The surface in question, on a Fis family transcriptional regulator from Burkholderia, is built mostly from helices. It mixes patches of leucine, isoleucine and valine with polar and charged side chains.

Target sequence: MDQVRSLSLKHHLALAALDTGRGDIATIVILSNVLQLSVYLDVSGDLELFRRSEVALDECVARAGQGGPWMLTDDERTALKTLVVAHDRQLATVPTHRYLDALERAQRANTLDFRVPAHSQG

Starting 65-residue minibinder: SFMKLFSLLLYILSKVRTEKEVEEVLDYLKKKGRDKAYDIFKEMAQEKREERKSLGLGSPDDFAQ

In silico complex, binder last:
């Protein structure tokens, strides 16, 4: 239970950092890991959430790379907040050993290939 | 796209088992002038270390199970 709460807090703090312009590449990495793992653990089939989240991360990084602030648009914030909340439900329902196994497998499985990728060629 | 690069680097990270291997990947990326990939991989490795620590996994010399 404390591990689940600590992970959830880390994810929400990363989102808050982006929302206040205090994010950096480390916060993007945290949320990108959430996306990858959420896709791997998904049973709902809500592919649009994952697509919007992928676009949000891509666009945020693109703006920052062009000298813009590490900031989310309202639509991007909504998508990533919904993702983190959906991941909280996964954290609450998946046994710890399954979560650890999923972490290992998601890294190897290239889970975004189950979805329409942001780039048409993988 | 950032997420495409992230996925590729995540796959590479999944093959790395020791801190020496992490250093080797970072050195390779630096020598190739891949500054974006270097920064991303460095932060991915750091996130993995922190996650393993919070879950009570691994020894100081190991980077992966």
């Amino acid at each position: 239970m404390d591990q689940v709460r600590s992970l959830s807090l880390k994810h929400h703090l990363a989102l808050a950092a982006l929302d206040t312009g205090r994010g950096d590449i480390a916060t993007i990495v945290i949320l990108s890991n959430v996306l990858q793992l959420s896709v791997y653990l998904d049973v709902s089939g809500d592919l649009e959430l994952f697509r919007r989240s992928e676009v949000a991360l891509d666009e945020c990084v693109a703006r920052a790379g062009q000298g813009g602030p590490w900031m989310l648009t309202d639509d991007e914030r909504t998508a990533l907040k919904t993702l983190v909340v959906a991941h909280d439900r996964q954290l609450a329902t998946v046994p710890t050993h399954r979560y650890l196994d999923a972490l290992e497998r998601a890294q190897r499985a290239n889970t975004l290939d189950f979805r329409v990728p942001a780039h048409s060629q993988g | 796209s950032f997420m495409k690069l992230f996925s590729l680097l995540l796959y590479i990270l999944s093959k790395v088992r020791t801190e020496k291997e992490v250093e080797e990947v970072l050195d390779y990326l630096k020598k190739k002038g891949r500054d974006k990939a270097y920064d991303i991989f460095k932060e991915m490795a750091q996130e993995k270390r922190e996650e393993r620590k919070s879950l009570g996994l691994g020894s100081p010399d190991d980077f992966a199970q």

Every structure below, and every gain, loss or tie in binding, was a computational estimate rather than a measurement. Each round made substitutions in the best design so far, called the reference, and was compared with it. The first reference was the starting design, which could not be placed reliably on the target.

## Round 1: E47K and L57Y

E47K reversed a charge in binder helix 3, and L57Y put an aromatic ring in the following loop. Neither original residue had known contacts. With both in the binder, predicted affinity fell. The variant had no dependable pose to explain why, and it was set aside.

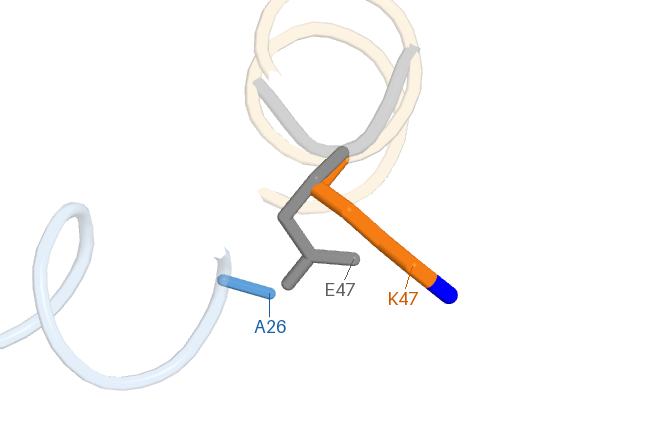
E47K beside target A26, with the old side chain gray, the new one orange and target residues blue. Dashes in these pictures mark polar contacts in a single prediction; some don't hold up in repeat predictions, and the text doesn't count them.

## Round 2: S1M and L10F

S1M lengthened the binder's first residue, and L10F enlarged a leucine in helix 1, both with unknown partners. The computed verdict was that binding worsened. Placement remained uncertain, so neither change could be tied to a contact.

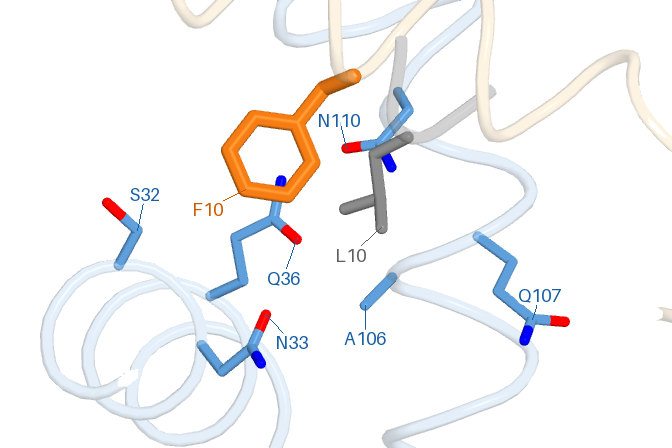
L10F among target S32, N33, Q36 and Q107.

## Round 3: S14K and I40A

S14K added a positive charge to helix 1, while I40A trimmed a hydrophobic side chain in helix 3. Modelled binding was worse than that of the reference. Again, no reliable structure offered a reason.

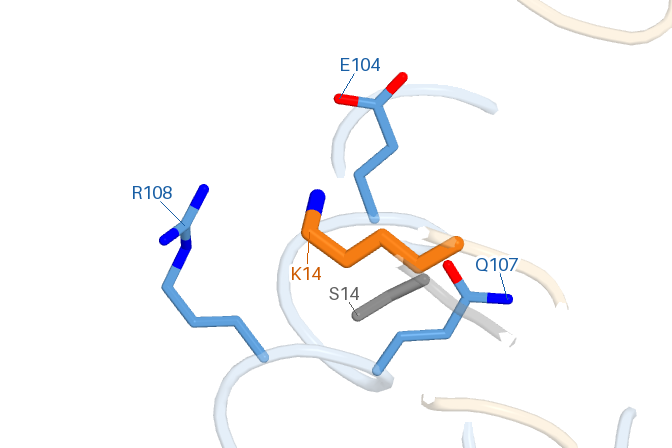
S14K near target E104, Q107 and R108.

## Round 4: F6W and L55R

This round looked at F6W, a larger ring in helix 1, and L55R, a charge replacing a leucine in helix 3. The prediction was reduced binding. The contacts were still unresolved, and the starting design remained the reference.

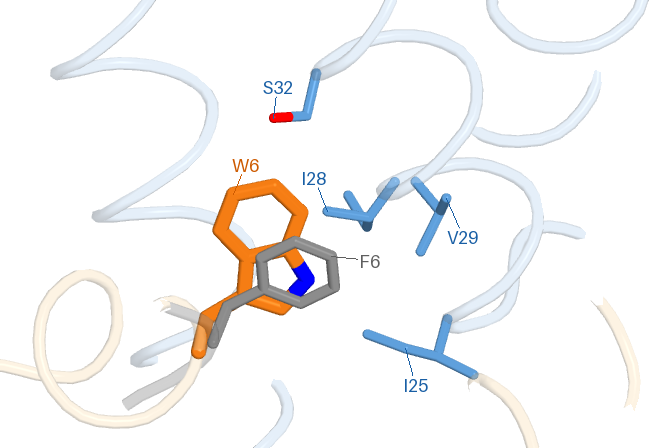
F6W with target I25, I28, V29 and S32.

## Round 5: S7R and L8E

S7R and L8E placed opposite charges side by side in helix 1, where the old serine and leucine had no established partners. When they went into the binder, predicted affinity rose sharply, and the complex took on a well-defined pose.

Binder R7 formed a salt bridge with target E54, hydrogen-bonded to Q36, and lay against Q36 and T111. Binder E8 made no lasting contact. Arginine probably reached polar partners too distant for serine, although the two substitutions were not tested separately. Both were carried forward.

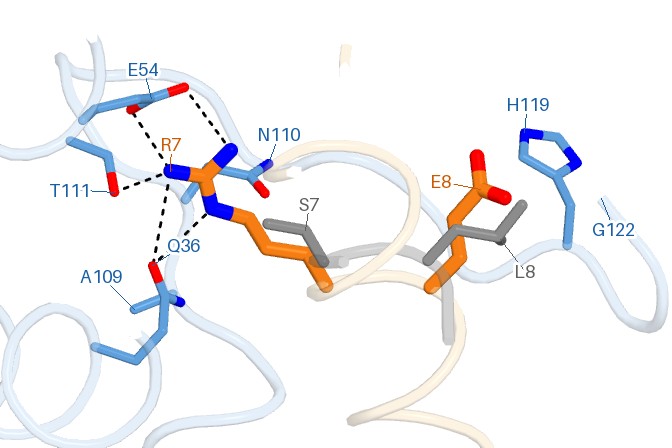
S7R and L8E with target Q36, E54 and T111.

## Round 6: F2Y and S14H

F2Y added a hydroxyl to a ring that rested on target I28 and V61, at a residue whose backbone hydrogen-bonded to target D58. S14H replaced a serine touching target Q107. In the prediction, binding worsened greatly.

The variant could no longer be positioned with confidence. A hydroxyl may be costly to bury among aliphatic side chains, but the bulkier histidine could also have been responsible.

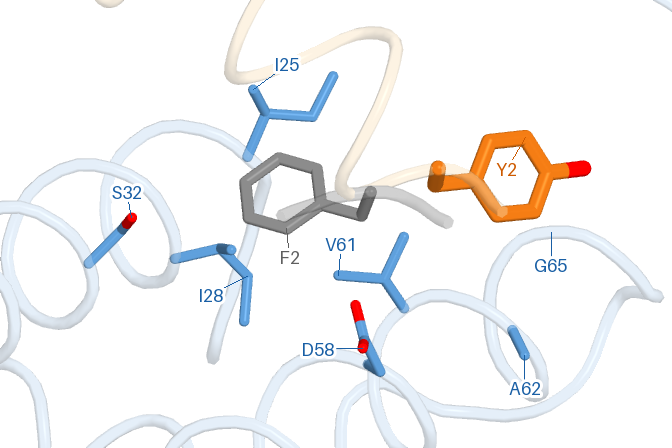
F2Y near target I25, I28, D58 and V61.

## Round 7: F2N and E8W

F2N exchanged the ring lying on target I28 and V61 for a small amide, and E8W put a large aromatic at a position without a steady partner. Computed binding was far worse than that of the reference, and the pose became uncertain. Asparagine would plausibly cover the hydrophobic patch poorly, though the tryptophan's share of the loss is unknown.

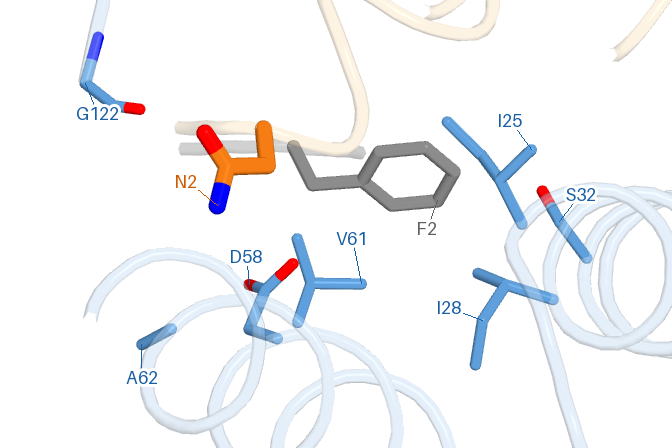
F2N with target I28, S32, D58 and V61.

## Round 8: F2Y and L57M

F2Y was tried again over target I28 and V61, now with L57M, which altered a binder loop residue touching target L100. The predicted result was much reduced binding, with no trustworthy pose.

Every variant lacking binder F2 had now fared badly, whatever accompanied the change. That suggested a preference for a wholly nonpolar ring there, without isolating it.

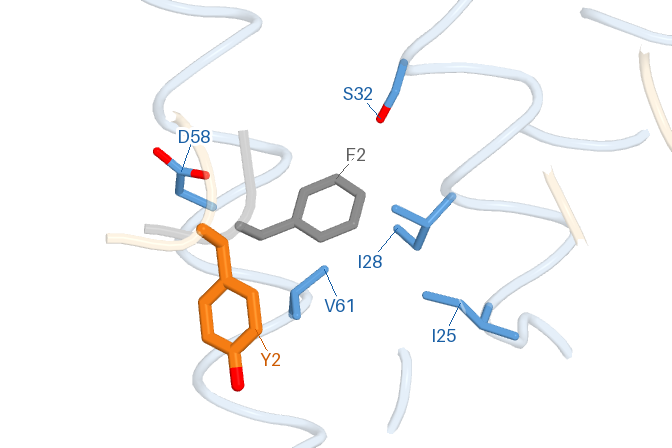
F2Y beside target I28, D58 and V61.

## Round 9: I40T and L55F

In helix 3, I40T replaced an isoleucine that leaned on target I25, and L55F replaced a leucine set against target Q3, Y99 and L100. With these in place, expected affinity rose.

Binder F55 kept the leucine's partners and also reached target T96, whereas T40 only grazed target I25 and V29. Target I25 also lost its contact with binder E43 and gained one with binder F2. The broader ring at position 55 may have covered its patch more fully, though the rearrangement around I25 could have contributed. This variant became the reference.

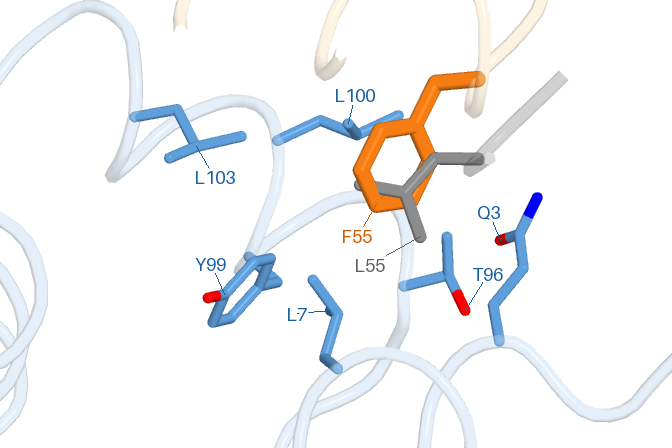
L55F among target Q3, T96, Y99 and L100.

## Round 10: R7I and T40W

R7I removed the arginine that bonded to target Q36, E54 and the backbone of L112. T40W put a bulky ring where threonine skimmed target I25 and V29. By the computed verdict, binding worsened severely.

No reliable pose remained. Isoleucine's side chain can form neither a salt bridge nor a hydrogen bond, and tryptophan may have crowded the neighbouring target helix.

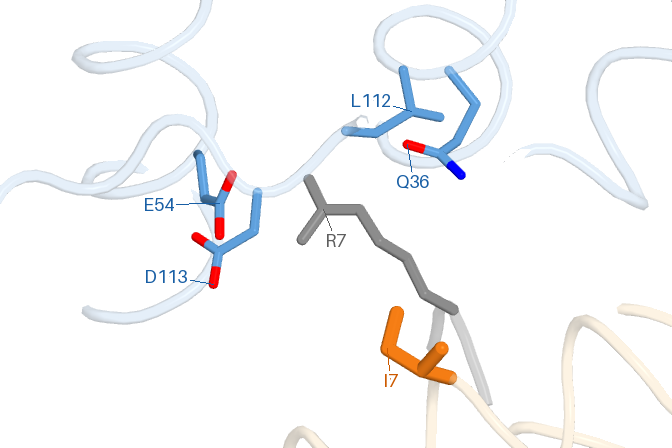
R7I with target Q36, E54, L112 and D113.

## Round 11: R7A and F55L

R7A cut back the same arginine, the partner of target Q36 and E54. F55L restored leucine where the ring met target Q3, T96, Y99 and L100. Predicted binding was far weaker than that of the reference.

Binder A7 had no consistent contact, and L55 held on to target L100 alone. Both interface helices thus lost interactions, which probably explains the size of the drop.

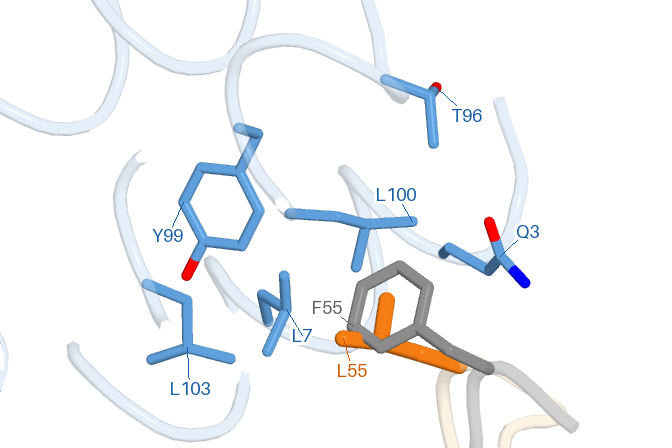
F55L near target Q3, T96, Y99 and L100.

## Round 12: S1R and M3I

This round examined S1R, at a serine that brushed target D58 and R115, and M3I, at a methionine nestled among target S32, E54, L57 and D58. The prediction called for a large reduction in binding.

Binder R1 made a backbone hydrogen bond to target D58 but no salt bridge. Binder I3 kept the methionine's backbone bond to D58 and most of its packing, but lost target S32. Branched isoleucine may fit less well than flexible methionine, yet these modest changes hardly account for so large a loss.

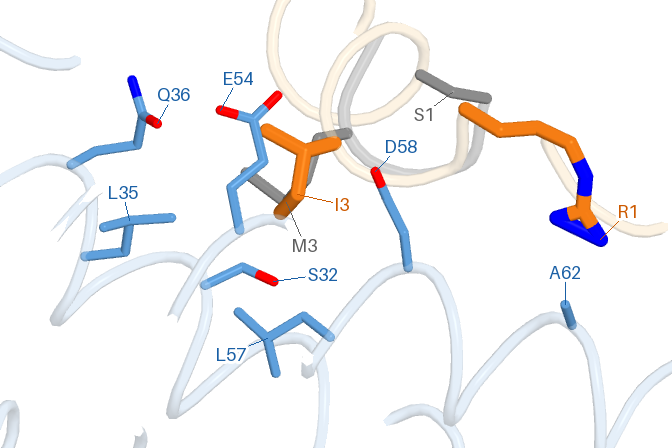
M3I and S1R with target S32, E54, L57 and D58.

## Round 13: E43A and S54L

In helix 3, E43A shortened a glutamate lying on target A26 and V29, and S54L replaced a serine that made a backbone hydrogen bond to target Q3. Once both were introduced, modelled affinity increased.

Binder A43 kept the same partners, while L54 traded the hydrogen bond for packing against target Q3, S6 and L7. Taking a charge off a nonpolar patch and covering more surface with leucine are both plausible reasons. Both substitutions were kept in the new reference.

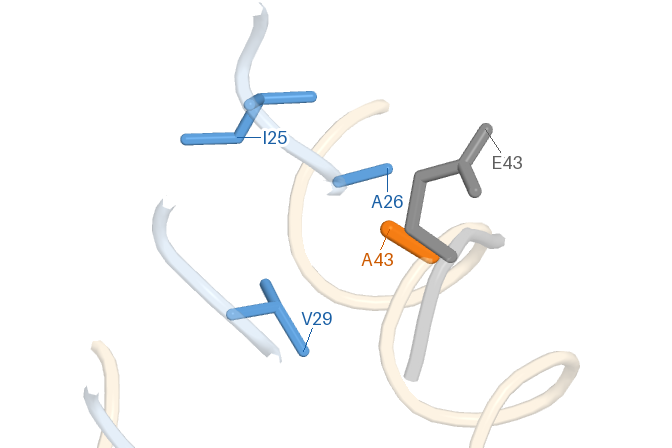
E43A beside target I25, A26 and V29.

## Round 14: S1M and F6L

S1M changed a serine in glancing contact with target D58, and F6L removed a ring spread across target V29, S32, N33 and Q36. The verdict on predicted binding was a steep decline.

Binder M1 still only brushed D58, and L6 reached just S32. Binder R7 also lost its hold on target Q36, and binder S14 parted from target Q107. The phenylalanine therefore seemed to help seat helix 1 as a whole, although S1M, also present in round 2, could not be cleared.

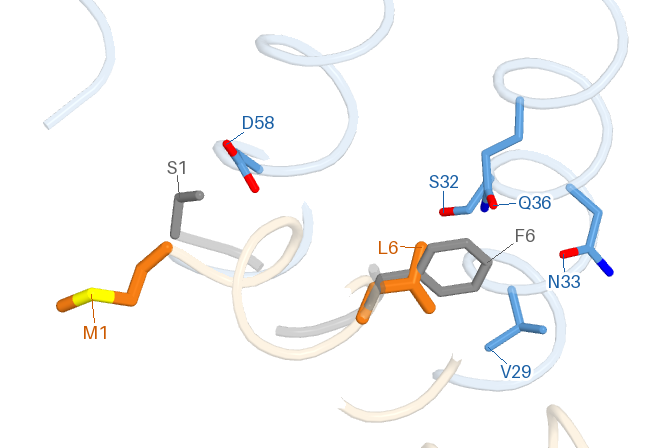
F6L and S1M with target V29, S32, N33, Q36 and D58.

## Round 15: R7K and E51Q

R7K retained the positive charge that engaged target Q36 and E54. E51Q neutralized a helix 3 glutamate that hydrogen-bonded to target Y99 and touched L103. Computed binding was on par with that of the reference.

Binder K7 preserved the E54 salt bridge and exchanged Q36 for contact with target T111 and a hydrogen bond to the L112 backbone. Binder Q51 lost the Y99 bond and scarcely reached L103. Elsewhere, binder E50 gained a salt bridge with target K10, and binder E47 left target I30. Gains and losses apparently balanced, and the reference was unchanged.

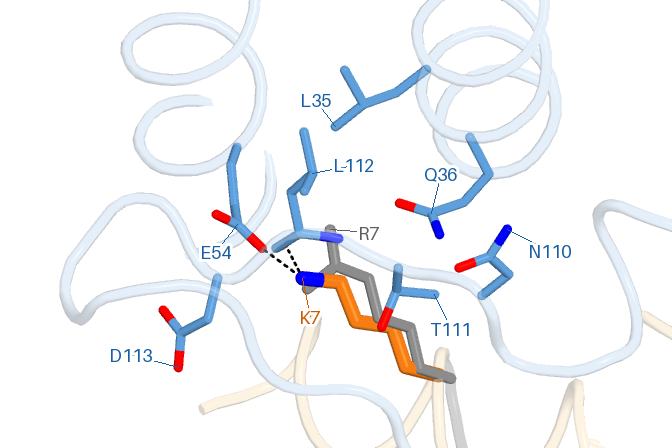
R7K among target Q36, E54, T111 and L112.

## Round 16: Y11F and L54Y

Y11F took the hydroxyl from a helix 1 tyrosine at the fringe of target Q107 and N110. L54Y enlarged the leucine resting on target Q3, S6 and L7. The pair was predicted to reduce binding.

Binder F11 settled against target N110, and Y54 kept the leucine's partners. However, binder E47 lost target I30, binder E51 lost target L103, and binder F55 exchanged target T96 for L103. The larger tyrosine may have nudged helix 3, though Y11F could also have mattered. Neither was kept.

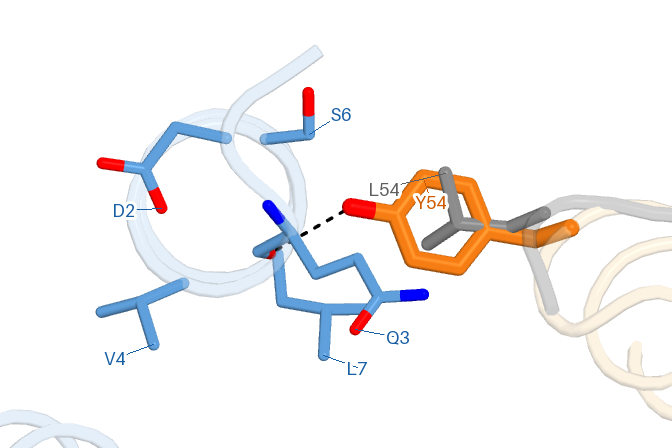
L54Y beside target Q3, S6 and L7.

## The best design

The round 13 variant ranked highest, with predicted binding far better than that of the start and a confidently modelled interface. It carried S7R, L8E, I40T, E43A, S54L and L55F.

Final sequence: SFMKLFRELLYILSKVRTEKEVEEVLDYLKKKGRDKAYDTFKAMAQEKREERKLFGLGSPDDFAQ

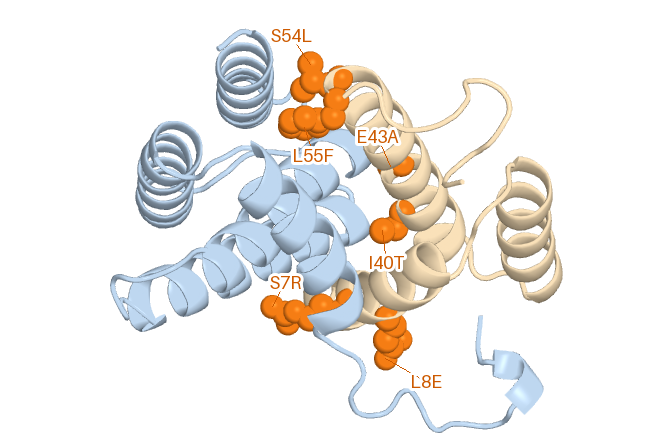
The final complex, with the target pale blue, the binder pale orange and side chains that differ from the start as orange spheres.

## What the predictions favored

Substitutions came in pairs, so preferences at single positions are inferences. On binder helix 1, the predictions favored phenylalanine at position 2 against target I25, I28 and V61, methionine at 3 reaching target S32, and phenylalanine at 6 across target V29, S32, N33 and Q36. Position 7 suited a long, positive side chain paired with target E54, with lysine an apparent alternative to arginine.

On helix 3, they favored a small nonpolar residue at 43, leucine at 54, and phenylalanine at 55 against target T96, Y99 and L100. Between these, binder E47, K48 and E51 made polar links to target K10, Q107 and Y99, respectively.

The changes to avoid, by these predictions, were polar groups at binder position 2, branching at 3, a smaller side chain at 6 or 55, loss of the charge at 7, and bulky rings at 40 or 54.